User: Which surface does this nanobody cover on its target, an AlpA family transcriptional regulator from Comamonadaceae?

Target: MQLHPTARQFDALPDEGLIRLAQLVASPKNPAAPVPISASSLWRMVKAGTFPAPLKLGAKTTCWRVADVRRWLAQQEVA

Starting nanobody: QVQLQESGGGLVQAGGSLRLSCAASGSTLRIFWMGWYRQAPGKEREQVAGIFRSGRAHYADSVKGRFTISRDNDTVYLQMNSLKPEDTAVYYCAAAQRDYDSDGELTYYWGQGTQVTVSS

Predicted structure:
């Protein structure tokens, strides 16, 4: 199976890097996302405080710190 | 490698309930998330619910309050209550695994699907 570019791109990013929603979450066209949840689920978790809040760069650019996402993912691996 | 086996699908009247099961086998140690997708004829596959190893669950808006996901080791369950004809679809189990021997490379596994049909 060919590797999905978004998952490979995320794994290669430094902790100081930024990532946008489309490259972060699962979608019908990119089901193998670095965070295995849909955009709607992710936004609900952001609202509830159970997923890291995004940064806004300018009026319409929303992104996340890669370090925050990695920390969150590590928390999900512990029972 | 990981194999996923779904069961529990079938035909049910609107308002009824079904419980889907998905058992993972093989090299399952690093599975950190399991969940369900569904696909109706002519529509795109959509995520329904998922649960992390930590126990944290999440749901699509269309099923929240009606469906409950739970996990017992390498088996995940989807309790589907108050079913509607719109819930008719093939339901697919999925699992996500990171392999730290490959720099934490992400791998997804998919089941073959189980049909759920909700009659009005």

Reply: It covers the target's loop around Pro36 and Ile37, the helix bearing Ser41, Arg44 and Met45, and the helical stretch from Trp72 to Glu77. Numbering is sequential along each chain, not by an antibody scheme. All structures and binding effects here are model predictions, and experiments might disagree.

User: With that nanobody as the baseline, what does p.Ser54Gln/p.Tyr108Val do?

Reply: Ser54 in CDR2 hydrogen-bonds to target Gln76, while Tyr108 in CDR3 lies against target Pro31, Ala32 and Pro36. The mutant is a far poorer predicted binder. No reliable binding mode emerges, and either replacement could be responsible.

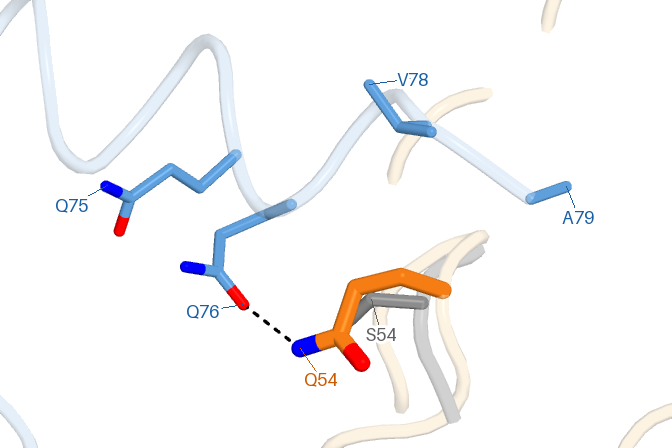
Close-up of p.Ser54Gln near Gln76 and Val78, with the old side chain gray, the new orange and target residues blue. Each close-up shows one of several predicted models, with close polar atoms joined by dashes; the discussion ignores those that don't recur across predictions.

User: And p.Phe52Gly/p.Glu105Val?

Reply: Phe52 in CDR2 nestles among target Pro36, Ile37, Trp72 and Gln76; Glu105 in CDR3 only grazes target Asp11. The pair is expected to reduce affinity sharply. Its placement is uncertain, plausibly because glycine leaves that largely hydrophobic patch uncovered.

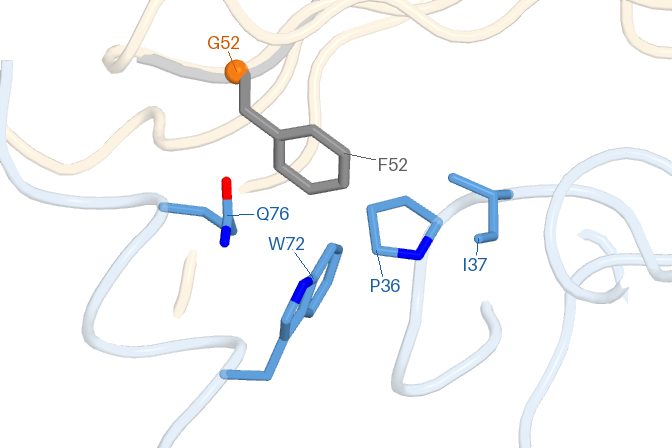
p.Phe52Gly laid onto the earlier pose, by target Pro36, Ile37 and Trp72.

User: What about p.Phe52Tyr/p.Arg56Pro?

Reply: Phe52 covers that patch, and its CDR2 neighbor Arg56 touches target Met45 and Thr50 and hydrogen-bonds to Gln76. This is computed to be highly unfavorable, with no dependable pose. Burying a hydroxyl or constraining the loop with proline might each be costly.

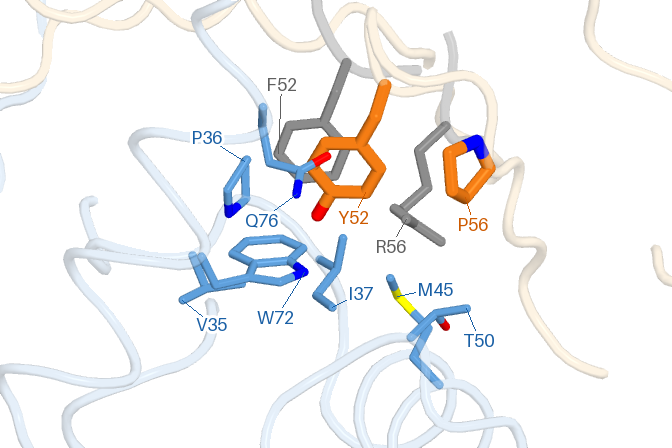
p.Phe52Tyr/p.Arg56Pro near target Ile37, Met45, Trp72 and Gln76.

User: And p.Phe52Leu alone?

Reply: It removes the ring from the same four target residues and is predicted to destabilize the complex. Leucine retains Ile37, Trp72 and Gln76 but misses Pro36, and binder Arg53 loses its backbone hydrogen bond to Gln76. Spanning the patch seems to take the larger ring.

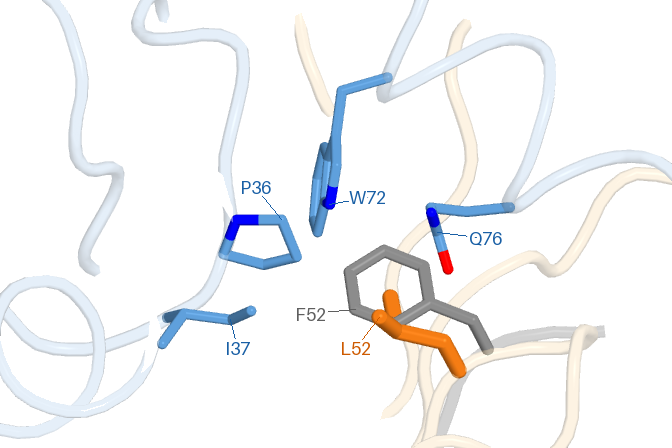
p.Phe52Leu among target Pro36, Ile37, Trp72 and Gln76.

User: How does p.Phe32Leu fare?

Reply: Phe32 in CDR1 rests on target Pro36, Leu73 and Glu77. The mutant is a better predicted binder and becomes the baseline. Leucine contacts target Gln76 and Glu77, and binder Ser102 gains a hydrogen bond to target Asp11. A smaller side chain may let the loops settle more comfortably.

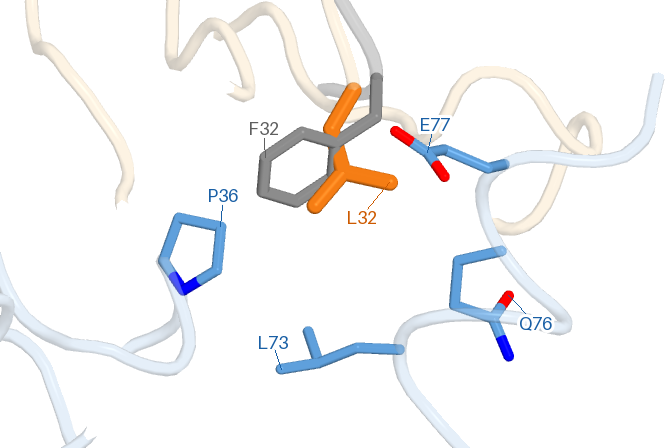
p.Phe32Leu beside target Pro36, Leu73, Gln76 and Glu77.

User: What happens with p.Trp33Arg/p.Tyr59Asp?

Reply: Trp33 in CDR1 lies on target Pro36 and hydrogen-bonds to its backbone; the backbone of Tyr59 in CDR2 bonds to target Arg44. The computed effect is very unfavorable. No credible pose results, perhaps because a charge replaces the ring on proline, though Asp59 may contribute.

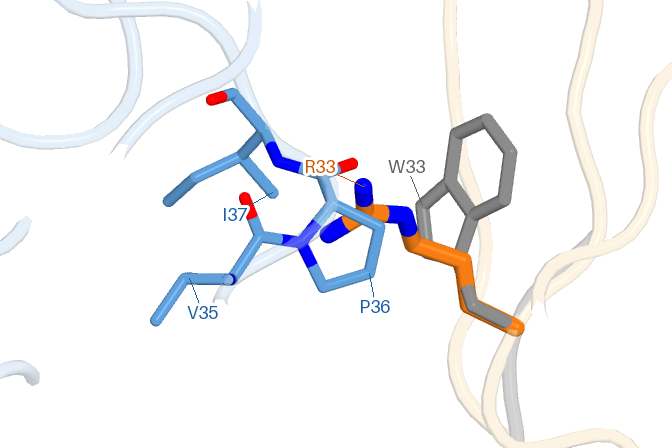
p.Trp33Arg laid onto the earlier pose, by target Pro36 and Ile37.

User: And p.Arg56Gln?

Reply: Arg56 reaches target Met45, Thr50 and Gln76. Predicted affinity is essentially unchanged, and the baseline stays. Glutamine keeps only Met45, suggesting that the charge and the other contacts are dispensable.

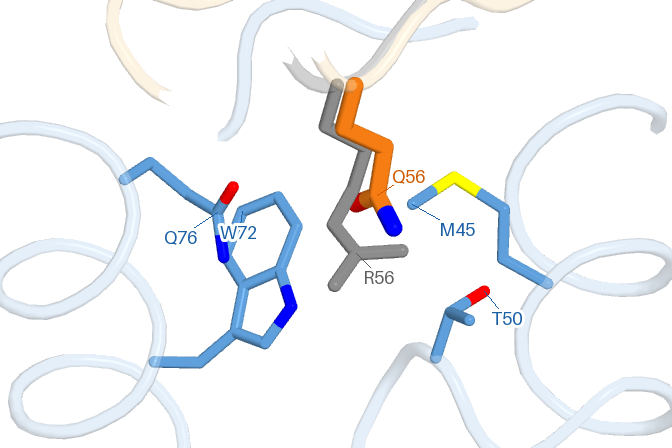
p.Arg56Gln near target Met45, Thr50 and Gln76.

User: What about p.Arg56Gly/p.Tyr59Arg?

Reply: Arg56 has those same partners, and Tyr59 bonds to target Arg44. Together the replacements are predicted to destabilize the complex greatly. Gly56 makes no lasting contact, while Arg59 keeps the backbone bond. Uncovering target Met45 or adding positive charge near Arg44 could explain it.

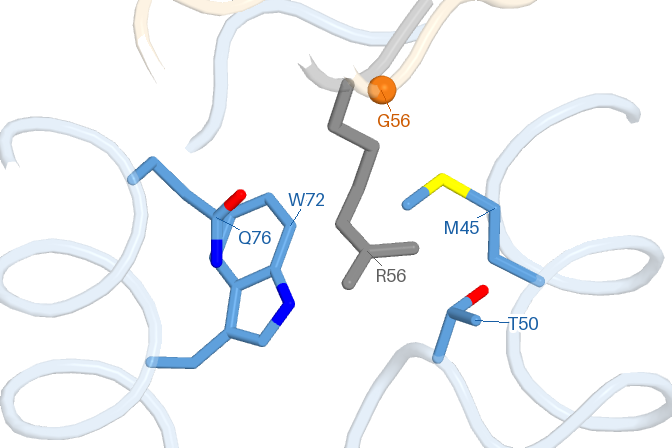
p.Arg56Gly near target Met45, Thr50 and Gln76.

User: And p.Arg30Trp/p.Tyr108Leu?

Reply: In this baseline, Arg30 in CDR1 forms a salt bridge with target Glu77. Tyr108 touches target Ala32, Ala33 and Pro36, hydrogen-bonding to the Ala33 backbone. A large reduction in affinity is expected. The pose is unresolved, but neither new side chain could reproduce its predecessor's polar interaction.

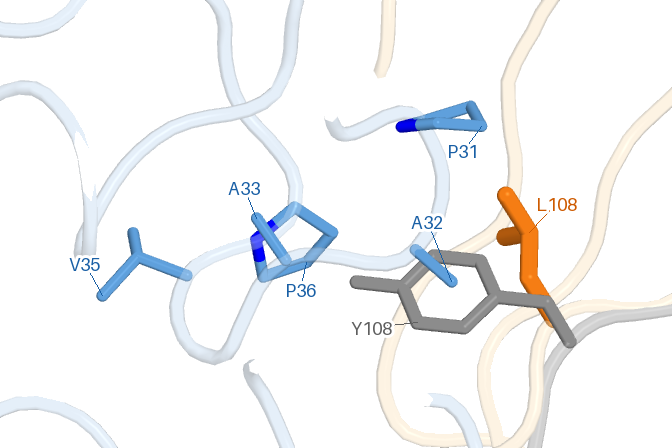
p.Tyr108Leu laid onto the earlier pose, by target Ala32, Ala33 and Pro36.

User: How about p.Leu32Ile/p.Tyr108Arg?

Reply: Leu32 meets target Gln76 and Glu77, and Tyr108 lines the target's Ala33 loop. This mutant is a much poorer predicted binder. Arg108 still hydrogen-bonds to that loop, but Ile32 loses Gln76, and binder bonds to target Gln76 and Asp11 disappear. Isoleucine's branching or the missing ring may unsettle the fit.

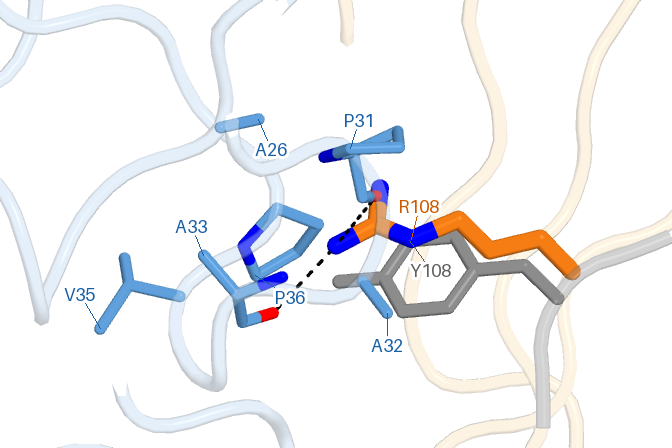
p.Tyr108Arg beside target Pro31, Ala32, Ala33 and Pro36.

User: What does p.Phe52Asn/p.His58Trp do?

Reply: Phe52 covers the hydrophobic patch; His58 in CDR2 touches target Ile37 and hydrogen-bonds to Ser41. The pair is computed to be strongly unfavorable, without a trustworthy pose. Asparagine is probably too small and polar, and tryptophan may crowd the helix.

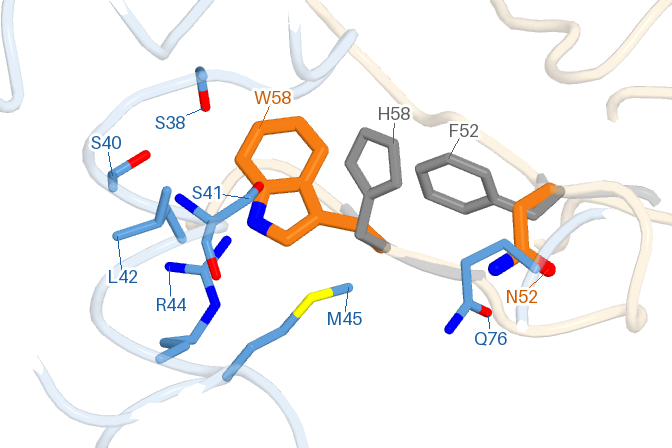
p.Phe52Asn/p.His58Trp laid onto the earlier pose, by target Ser41, Met45 and Gln76.

User: And p.Trp33Val?

Reply: Trp33 both covers and hydrogen-bonds to target Pro36. The replacement is expected to reduce affinity. Valine still touches Pro36 but loses the bond, and binder Ala96 loses its contact there too. The indole's breadth and its hydrogen-bond donor may both count.

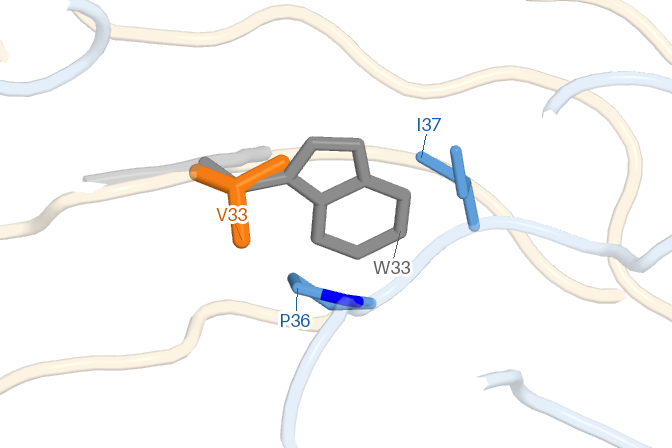
p.Trp33Val beside target Pro36 and Ile37.

User: What about p.Ala96Val/p.Thr107Arg?

Reply: Both lie in CDR3, where Ala96 touches target Pro36 and Thr107 has no stable partner. They are predicted to stabilize the complex and enter the baseline together. Val96 stays on Pro36, joined by binder Leu32, and binder Arg98 pairs with target Asp11. Valine may fill space better, though Arg107, which makes no steady contact, could help indirectly.

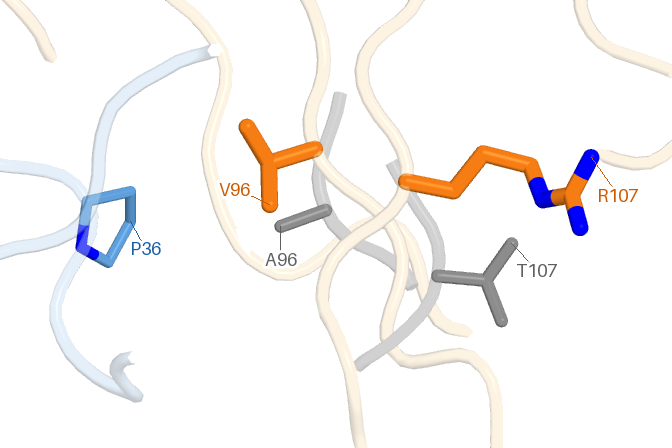
p.Ala96Val/p.Thr107Arg with target Pro36.

User: And p.Leu106Ile?

Reply: Leu106 in CDR3 touches target Pro36 and shares a backbone hydrogen bond with Pro31. The mutant is a poorer predicted binder. The nanobody shifts, Ile106 meets target Ala7 and Pro34 instead, and binder Leu32 leaves Pro36. Branching next to the backbone may disturb the loop.

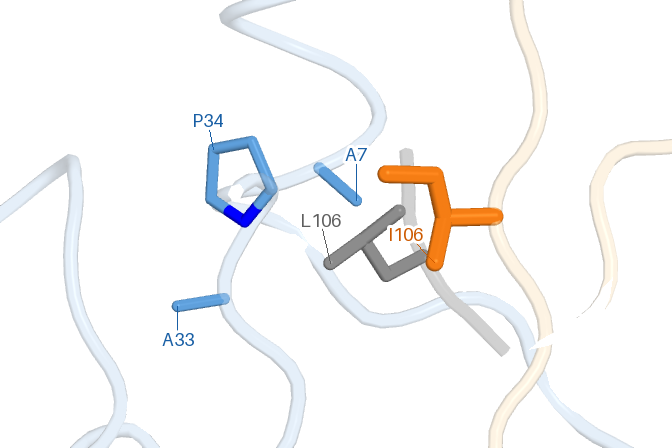
p.Leu106Ile by target Ala7 and Pro34, with the old binder laid onto the new pose.

User: How does p.Tyr100Arg/p.Glu105Gln fare?

Reply: In CDR3, Tyr100 now has no consistent contact, while Glu105 hydrogen-bonds to target Gln9 and touches Pro31. The pair is expected to enhance affinity and is carried forward. Arg100 forms a salt bridge with target Asp11, which binder Arg98 gives up, and bonds to the target's Ala32 and Ala33 backbones. Gln105 keeps Pro31. Both make the loop more positive, which probably suits Asp11, but their shares cannot be separated.

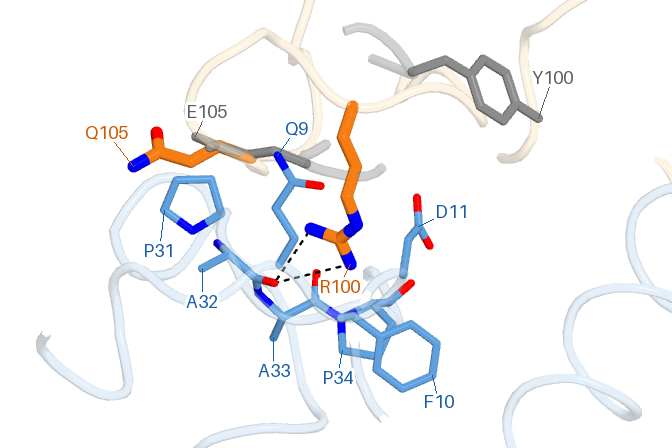
p.Tyr100Arg/p.Glu105Gln near target Asp11, Pro31, Ala32 and Ala33.

User: And p.Ser54Phe/p.Gly104Ala?

Reply: Ser54 hydrogen-bonds to target Gln76, and Gly104 in CDR3 brushes target Gln9, Pro31 and Ala32. The prediction is severe destabilization. Ala104 remains peripheral, while Phe54 trades the Gln76 bonds for contact with target Glu77, Val78 and Ala79. That loss is a likely cause, although the loop may also need glycine's flexibility.

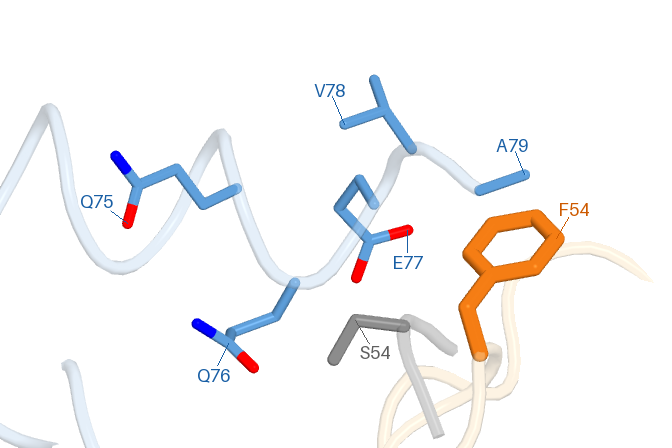
p.Ser54Phe near target Gln76, Glu77, Val78 and Ala79.

User: What about p.Leu32Phe/p.Leu106Ile?

Reply: Leu32 touches target Pro36 and Gln76, and Leu106 has its backbone bond to target Pro31. This is computed to be highly unfavorable. Phe32 adds target Leu73 and Glu77, but the pose shifts, Ile106 moves to target Ala7 and Asp11, and binder Phe52 loses Pro36. Each residue also fares worse than leucine in single replacements, so both may contribute.

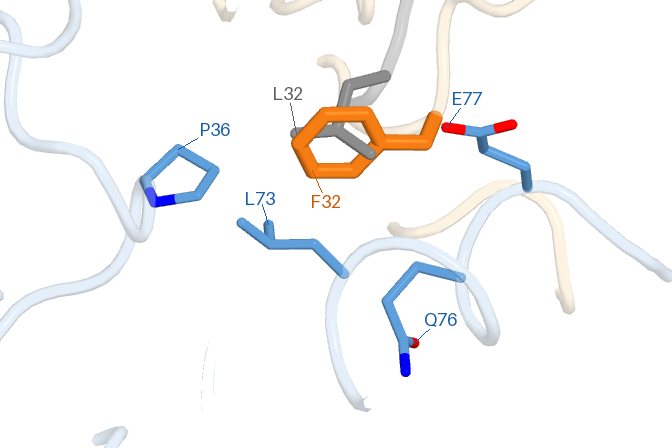
p.Leu32Phe beside target Pro36, Leu73, Gln76 and Glu77.

User: Which design is best overall?

Reply: It is p.Phe32Leu/p.Ala96Val/p.Tyr100Arg/p.Glu105Gln/p.Thr107Arg, a far better predicted binder than the starting nanobody, with a confidently modelled interface.

Its sequence: QVQLQESGGGLVQAGGSLRLSCAASGSTLRILWMGWYRQAPGKEREQVAGIFRSGRAHYADSVKGRFTISRDNDTVYLQMNSLKPEDTAVYYCAAVQRDRDSDGQLRYYWGQGTQVTVSS

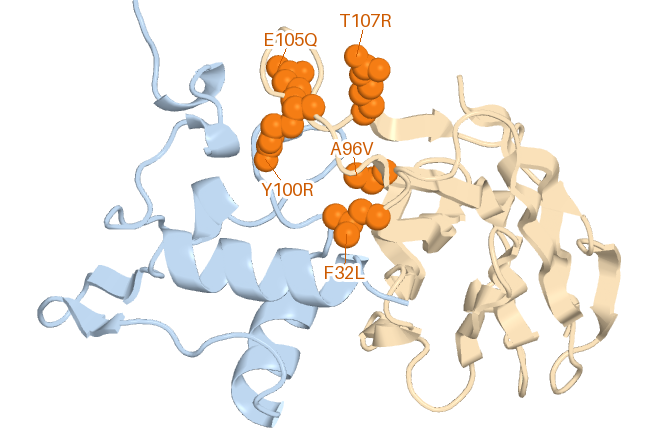
The final complex, with the target pale blue, the binder pale orange and side chains that differ from the start as orange spheres.

User: So what does this target want from a binder?

Reply: The predictions favor hydrophobic cover around target Pro36 and Ile37, from binder Phe52, Trp33, Leu32 and probably Val96. Around that core they favor a small hydrogen-bonding Ser54 at target Gln76, His58 at Ser41, and Leu106 and Tyr108 along the Pro31 loop. A more positive CDR3, with Arg100 facing target Asp11, also appears helpful, while binder position 56 accepts arginine or glutamine against target Met45.

They argue against shrinking binder Phe52 or Trp33, phenylalanine at 32 and isoleucine at 106. Enlarging Ser54, replacing Tyr108, or putting glycine or proline at 56 also looks risky, though that evidence comes only from paired replacements.